The binder covers a largely hydrophobic surface on an HU family DNA-binding protein from Alphaproteobacteria. The patch spans the target's first two helices and the loop between them, a neighbouring stretch of strands, and the helix at its C-terminal end. The binder is an 81-residue, three-helix minibinder that lays its third helix across this surface, with support from the first.

Target sequence: MNKHDLIAAVAASTNLSKVDAANAIDSVLTVITKSLKKKEKVLLVGFGTFQVSKRKASEGRNPQTGEKIKIPAAIVPRFKASKALKDAIN

Starting binder sequence: MTLKELARRYIDAGKRILNAARNGDTDATDTTTTSDDEAIRAATEAATKALKSGDTTTATTIAYVLIVLGALTLIILDDNS

The two are predicted to dock like this:
Amino acid sequence: MNKHDLIAAVAASTNLSKVDAANAIDSVLTVITKSLKKKEKVLLVGFGTFQVSKRKASEGRNPQTGEKIKIPAAIVPRFKASKALKDAIN
Amino acid sequence: MTLKELARRYIDAGKRILNAARNGDTDATDTTTTSDDEAIRAATEAATKALKSGDTTTATTIAYVLIVLGALTLIILDDNS
């Protein structure tokens, strides 16, 4: 299911126009992205939580040269499904 | 309450908020909405506050979140039926 298919499914489920469904999906994706940029969680009750995890910068060694290498810090998005969602798909 | 019923309540609440924002109505709540669902209450209060301050963009965003969450839940459940 791609974004276009998702828009059509949302429109059908809600009786919204495809334009309104597209605007809704785009708005939700934008809000989630903006919140995660602030390191804030997005809790969707009954569905799950979008959040970020930080991986600390660290050091390793190139096993062939022995040189120190830096493993940079990264912020990765994470989704934690609610119990309700987990139960619904099993 | 089933997850499907909760999803429909989210969609209904979101549609009410969206309609209020489009019509310039500053009261997005149905006074008969006695749902015990805390998330619907909180979202409706936030949307009503935004509409009273003239911020229809915030109210519309809240409505869209409710609608999409409910719709995604129904789509998932229909695939499992």
């Amino acid at each position: 299911m791609n974004k276009h298919d998702l828009i059509a499914a949302v429109a059908a489920s809600t009786n919204l126009s495809k334009v309104d469904a597209a605007n809704a999906i785009d708005s939700v994706l934008t809000v989630i992205t903006k919140s995660l940029k602030k390191k804030e969680k997005v809790l969707l009750v009954g569905f799950g939580t979008f959040q970020v995890s930080k991986r600390k910068a660290s050091e390793g060694r190139n096993p062939q040269t022995g040189e120190k290498i830096k493993i940079p810090a990264a912020i990765v998005p994470r989704f934690k499904a609610s119990k309700a969602l987990k139960d619904a798909i099993n | 309450m089933t997850l499907k019923e909760l999803a429909r309540r989210y969609i209904d609440a979101g549609k009410r908020i969206l309609n209020a924002a489009r019509n310039g109505d500053t009261d997005a709540t149905d006074t008969t909405t006695t749902s015990d669902d805390e998330a619907i209450r909180a979202a409706t209060e936030a949307a009503t506050k935004a509409l009273k301050s003239g911020d229809t963009t915030t109210a519309t965003t809240i409505a869209y979140v409710l609608i999409v969450l409910g719709a995604l839940t129904l789509i998932i459940l229909d695939d499992n039926s």

All structures and outcomes here come from a model that predicts structure, and none has been tested experimentally. Each variant is compared with the baseline, the best design up to that point. Swaps are always in the binder, and target residues are identified as such.

The first variant combines Ile11→Leu and Val68→Lys. Ile11, in helix 1, rests on target Thr14, while Val68, in helix 3, sits against target Ala24, Ile25 and Val28. Predicted affinity is far lower. The model finds no reliable placement for the binder, so there are no new contacts to read. Burying a charged lysine among nonpolar side chains is a likely cause, though the leucine may contribute too.

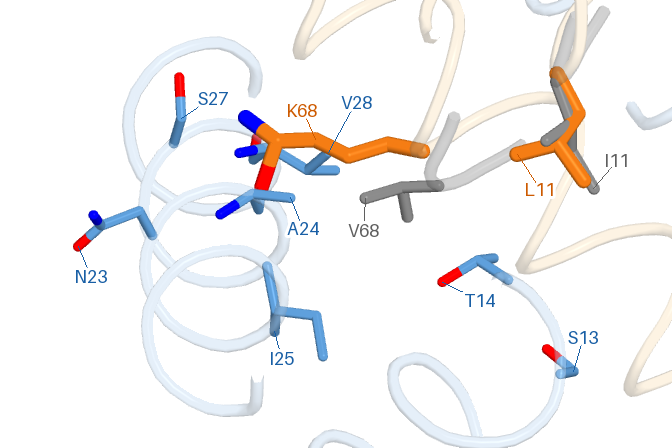
Val68→Lys and Ile11→Leu near target Thr14, Ala24, Ile25 and Val28, with old side chains in gray, new ones in orange and target residues in blue. In every panel, a dashed line is a polar contact in that particular model; the text goes by what most predictions agree on, which may be fewer bonds.

Next come Leu3→Ala and Ile76→Val. Leu3, in helix 1, only grazes target Gly46, Ala84 and Ala88, and Ile76, in helix 3, lies against target Phe47 and Leu85. The pair is predicted to be neutral, and the baseline stays. Ala3 makes no lasting contact, and Val76 keeps only target Leu85. This end of the interface seems to tolerate a little trimming.

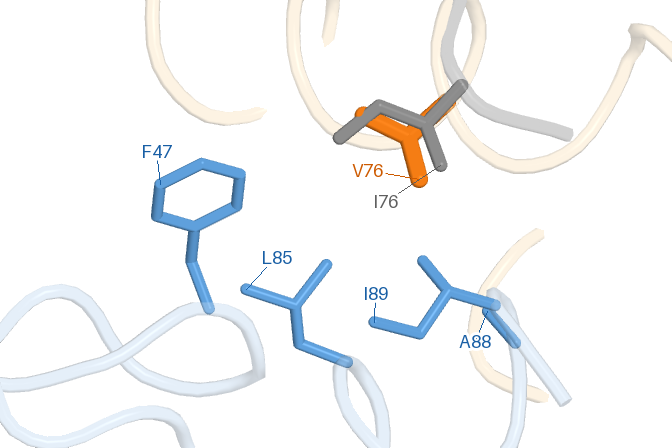
Ile76→Val beside target Phe47, Leu85 and Ala88.

Tyr64→Val replaces a helix 3 ring that stretches across target Asn23, Ala24 and Ser27. Computed binding drops sharply, and the binder's position becomes uncertain. With only one swap, the effect belongs to this position. A short, branched valine probably cannot cover the length of target helix that the broad tyrosine does.

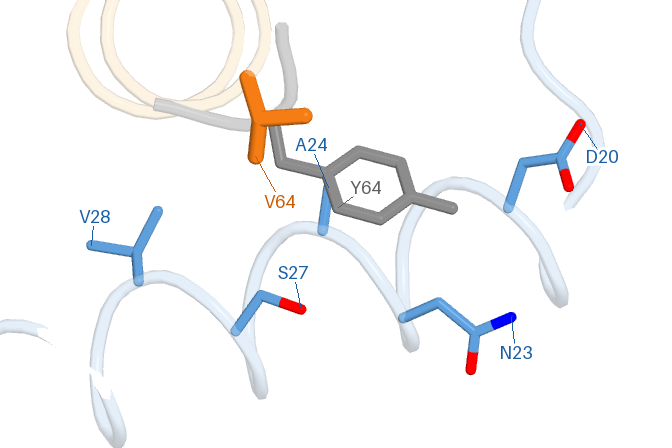
Tyr64→Val with target Asn23, Ala24 and Ser27.

Ala39→Glu is paired with Asp79→Asn. Ala39, in helix 2, touches target Val45, while Asp79, near the end of helix 3, has no persistent partner on the target. This variant comes out ahead in the prediction, and both swaps enter the baseline. Glu39 still touches target Val45 and Asn79 remains out of contact, so the contacts explain neither the gain nor which swap supplies it.

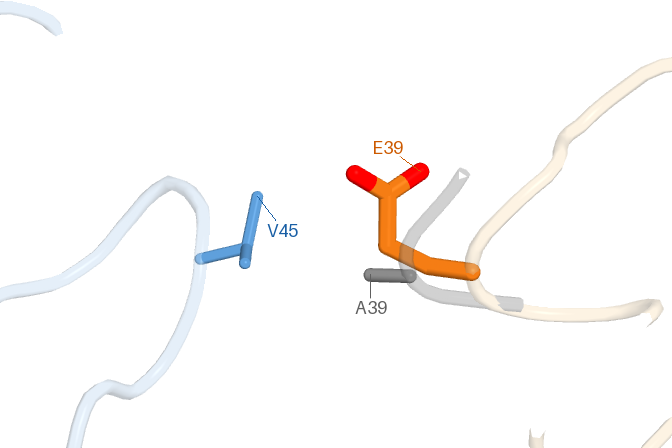
Ala39→Glu next to target Val45.

Two helix 3 swaps follow, Ile67→Leu and Leu72→Glu. Ile67 nestles against target Thr14 and Leu16, and Leu72 meets the ring of target Phe47. Together they are predicted to be strongly deleterious, leaving no trustworthy model of the complex. Glutamate is the likelier culprit, since a carboxylate pressed against phenylalanine gives up water without finding a polar partner.

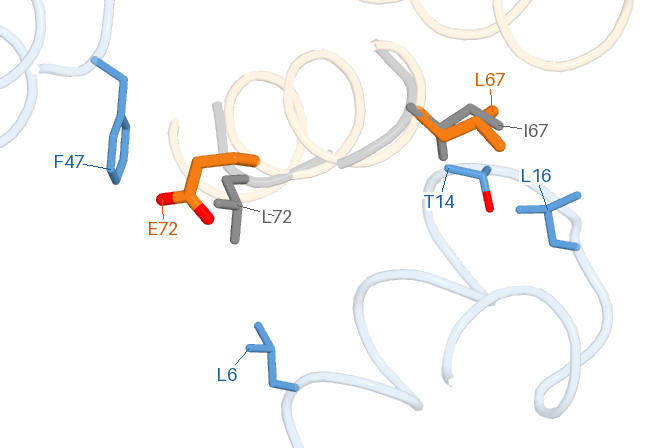
Ile67→Leu and Leu72→Glu among target Thr14, Leu16 and Phe47.

Leu69→Thr alters a helix 3 residue that contacts target Leu44 and Phe47. Predicted affinity is higher, and the swap is carried forward. Thr69 touches target Leu44 and Val45, and the surroundings adjust. Binder Thr73 gains a hydrogen bond to the backbone of target Val45, Tyr10 reaches the same residue, and Leu3 settles on target Gly46. Meanwhile Glu39 loses target Val45, Val68 loses target Ile25, and Asn80 gives up its hydrogen bond to the backbone of target Ala88. The smaller side chain may let helix 3 sit closer to the target's strand.

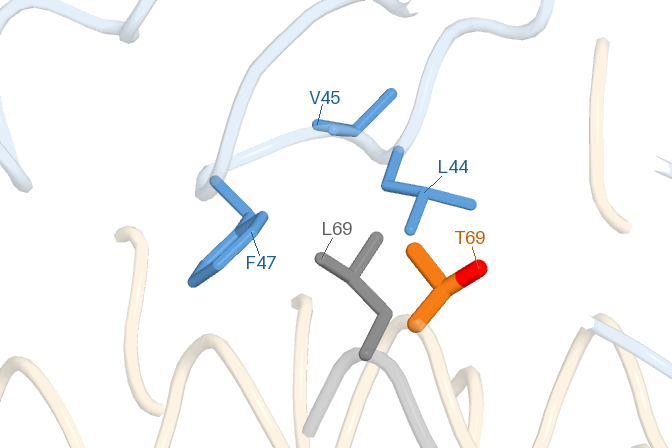
Leu69→Thr facing target Leu44, Val45 and Phe47.

The next pair is Leu18→Phe and Ala71→Met. Leu18, in helix 1, brushes target Asp20, and Ala71, in helix 3, sits on target Val10. The variant falls far behind in the prediction, with no dependable binding arrangement. Both swaps add bulk. Where an alanine already reaches the target there is probably little room for methionine, but the phenylalanine could also interfere.

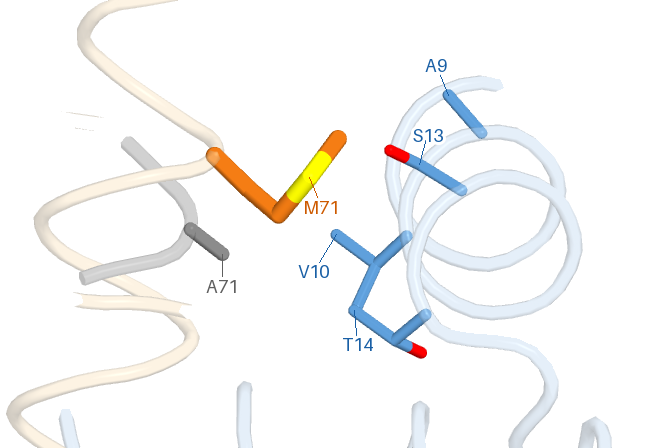
Ala71→Met near target Ala9, Val10, Ser13 and Thr14.

Arg22→Ser changes the helix 1 residue that forms a salt bridge with target Asp20. Computed binding goes down. Ser22 holds no contact with the target. Being short and uncharged, it cannot replace the arginine's ion pair, which most likely accounts for the loss.

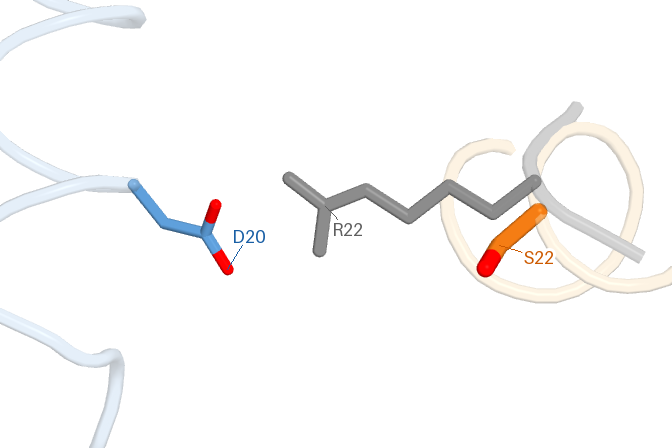
Arg22→Ser opposite target Asp20.

Arg22→Val is then tried with Ile67→Leu, changing the partner of target Asp20 and the residue lying on target Thr14 and Leu16. The combination is predicted to be harmful. Val22 makes no stable contact, whereas Leu67 keeps both partners. Glu39 and Val68 regain target Val45 and Ile25 respectively, but Thr73 loses its hydrogen bond. The missing salt bridge could be explanation enough. Since the complex holds together with Leu67, suspicion for the earlier collapse falls more heavily on Glu72.

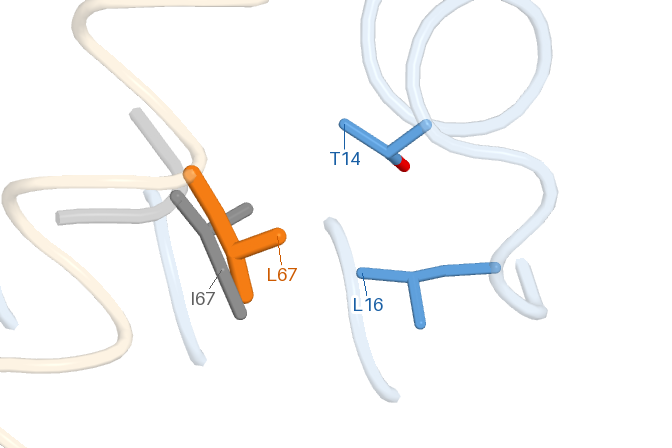
Ile67→Leu against target Thr14 and Leu16.

Ala71→Ile and Leu74→Phe both lie in helix 3, where Ala71 contacts target Val10 and Leu74 skims target Ser13. Predicted affinity is much lower, and the model cannot place the binder with confidence. Both variants that enlarge position 71 behave this way, suggesting a tight fit against the target's first helix, although each carries a second swap.

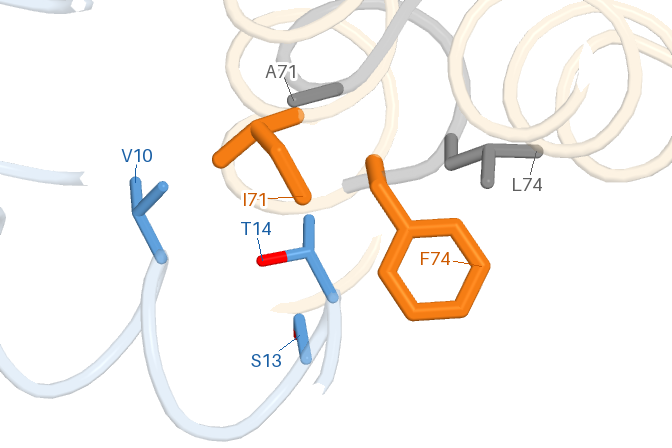
Ala71→Ile and Leu74→Phe by target Val10, Ser13 and Thr14.

Ile11→Leu returns, now with Lys15→Arg. Both helix 1 residues engage target Thr14: Ile11 through packing, and Lys15 through a hydrogen bond to its backbone while also lying on target Leu16. The variant is predicted to be very harmful. Leu11 and Arg15 retain their links to target Thr14, but the Leu16 contact disappears. Binder Thr69 and Thr73 lose their hold on target Val45, while Glu39 picks it up and Val68 recovers target Ile25. Even these conservative swaps may shift how the whole binder sits.

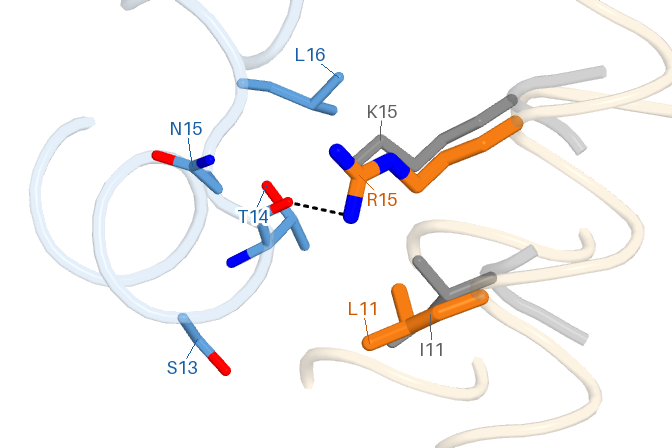
Lys15→Arg and Ile11→Leu around target Thr14, Asn15 and Leu16.

Val65→Phe comes with Ile76→Val, at opposite ends of the helix 3 contact face. In the baseline, Val65 touches target Val28 and Val31, and Ile76 touches target Phe47, Ala84 and Leu85. Computed binding rises substantially, and this becomes the baseline. Phe65 reaches across to Val42 and Leu44 on the target's strand, Val76 keeps all three partners, and Tyr10 leaves target Val45. The ring plausibly covers hydrophobic surface beyond the reach of valine. Ile76→Val was part of a neutral pair earlier, which points toward Phe65, but neither swap is tested alone.

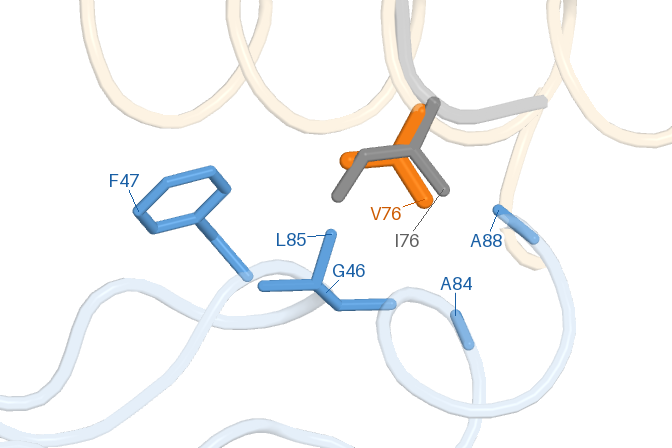
Ile76→Val with target Phe47, Ala84 and Leu85.

Thr73→Gln and Val76→Thr are taken together. Thr73 hydrogen-bonds to the backbone of target Val45 and rests on target Gly46, while Val76 meets target Phe47, Ala84 and Leu85. The design comes out behind in the prediction. Gln73 preserves the hydrogen bond but not the packing, and Thr76 retains only target Leu85. Leu3, Thr69 and Asn80 also lose contact with target Gly46, Val45 and Ala88 respectively. A longer side chain at 73 and a hydroxyl in the nonpolar site at 76 could each loosen this region.

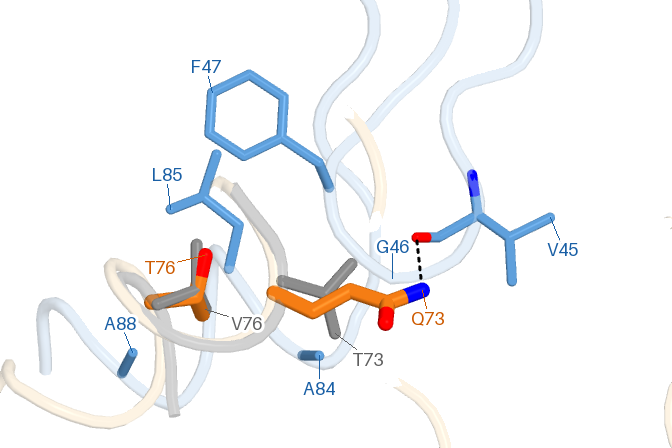
Val76→Thr and Thr73→Gln alongside target Val45, Gly46, Phe47 and Leu85.

Ile11→Ala shortens the residue on target Thr14, and the accompanying Glu38→Ala changes a helix 2 residue with no regular target contact. Computed binding falls a long way. Ala11 scarcely reaches target Thr14, and Ala38 stays out of contact. Ile67 also loses target Thr14, though Ile75 gains target Val10. Weakened packing around the threonine is a reasonable explanation, but Glu38 might matter to the binder's own fold.

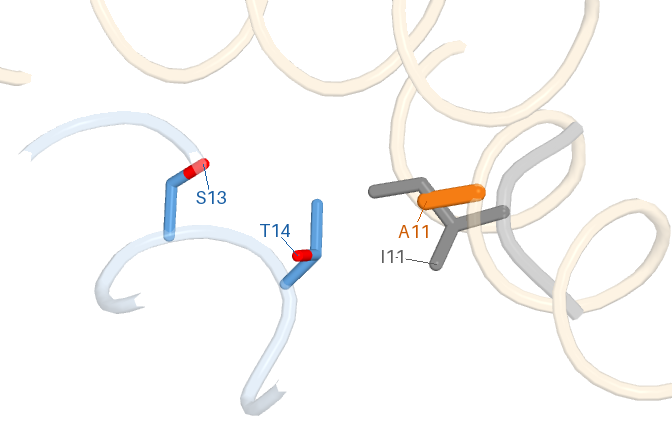
Ile11→Ala near target Ser13 and Thr14.

In Leu72→Ala with Leu74→Ile, the original leucines lie on target Phe47 and lightly against target Ser13 respectively. The pair is predicted to be highly deleterious. Ala72 still touches target Phe47, Ile74 has no lasting contact, Val76 loses target Ala84, and Tyr10 returns to target Val45. A contact can survive while burying much less surface, and alanine probably leaves a gap that leucine filled. A share of the loss may belong to Ile74.

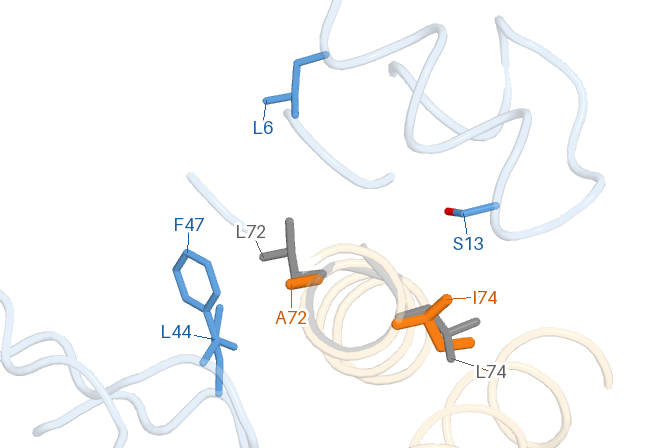
Leu72→Ala and Leu74→Ile with target Leu6, Ser13, Leu44 and Phe47.

Leu6→Tyr, in the binder's helix 1, is combined with Glu39→Met in helix 2. Both old residues have only a glancing contact with target Val45. This variant ends up far behind in the prediction. Tyr6 makes no consistent contact, while Met39 and Tyr10 both settle against target Val45. These contacts do not explain the loss, which might instead involve packing between the binder's own helices.

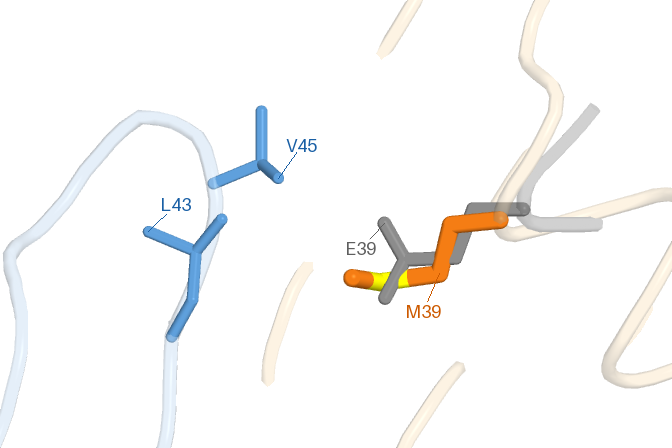
Glu39→Met beside target Leu43 and Val45.

Leu3→Arg and Arg8→Phe are both in helix 1, where Leu3 rests on target Gly46 and Arg8 has no fixed target partner. Predicted affinity is markedly lower. Arg3 moves to target Ala84, and Phe8 gains no contact. Thr73, Val76 and Asn80 lose target Gly46, Ala84 and Ala88 respectively. Since alanine at position 3 was tolerated in an earlier pair, arginine's length and charge may be more of a problem than leucine's absence, though Phe8 cannot be excluded.

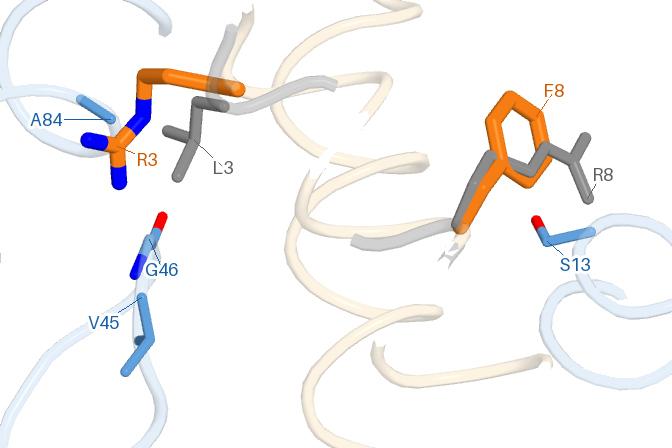
Leu3→Arg and Arg8→Phe with target Ser13, Val45, Gly46 and Ala84.

Phe65→Tyr and Val76→Ile each add a little size. Phe65 lies on target Val42 and Leu44, and Val76 on target Phe47, Ala84 and Leu85. Computed binding goes down. Tyr65 keeps target Leu44 and hydrogen-bonds to the backbone of target Leu43, but loses target Val42. Ile76 has the same partners as valine, and Tyr10 regains target Val45. The new hydrogen bond may not repay the lost hydrophobic packing, although the isoleucine could also cost something.

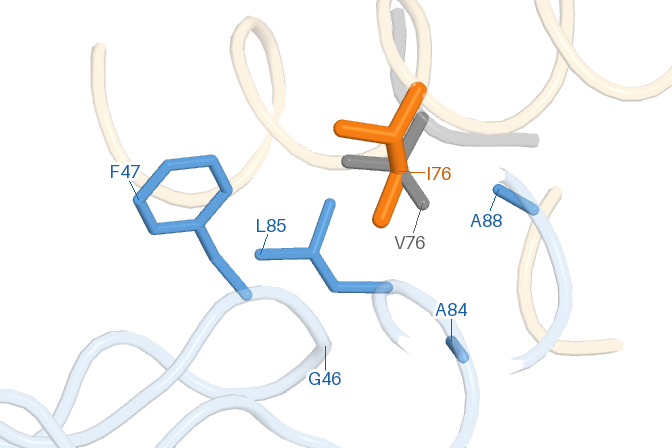
Val76→Ile next to target Phe47, Ala84 and Leu85.

The best design overall is the baseline carrying Ala39→Glu, Val65→Phe, Leu69→Thr, Ile76→Val and Asp79→Asn. It comes out far ahead of the starting binder in the prediction, and its interface is modelled with confidence.

Final binder sequence: MTLKELARRYIDAGKRILNAARNGDTDATDTTTTSDDEEIRAATEAATKALKSGDTTTATTIAYFLIVTGALTLIVLDNNS

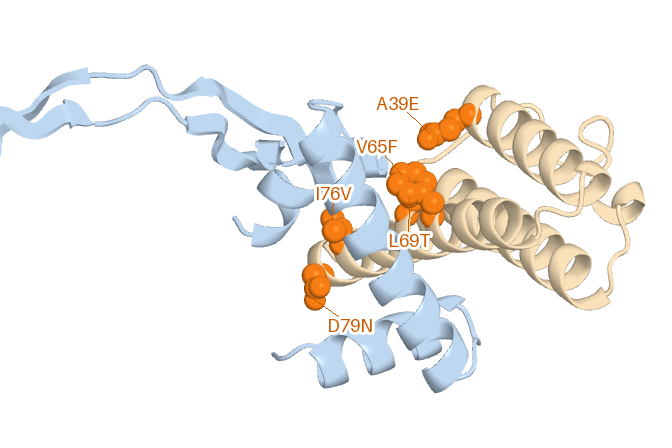
The final complex, with the target in pale blue, the binder in pale orange and the side chains that differ from the start as orange spheres.

For this target, the predictions favor a mostly nonpolar helix 3 with each side chain sized to its site. That means a broad tyrosine at binder position 64 over target Asn23, Ala24 and Ser27, and phenylalanine at 65 on target Val42 and Leu44. Aliphatic residues suit the rest of the patch: Ile67 at target Thr14 and Leu16, Val68 at target Ala24 and Val28, Leu72 at target Phe47, and Val76 at target Phe47, Ala84 and Leu85. Small residues are favored where the fit appears close, with Ala71 against target Val10, and Thr69 and Thr73 beside target Val45, whose backbone offers a hydrogen bond. Helix 1 supports this face through Ile11 and Lys15 at target Thr14, and Arg22 paired with target Asp20.

The predictions argue against charge at binder positions 3, 68 and 72, bulk at 71, a hydroxyl at 65 or 76, shrinking 64 or 72, altering 11, and removing the salt bridge at 22. The evidence is most direct for Tyr64, Thr69 and Arg22, whose positions were each changed alone, while the other preferences are inferred from paired swaps.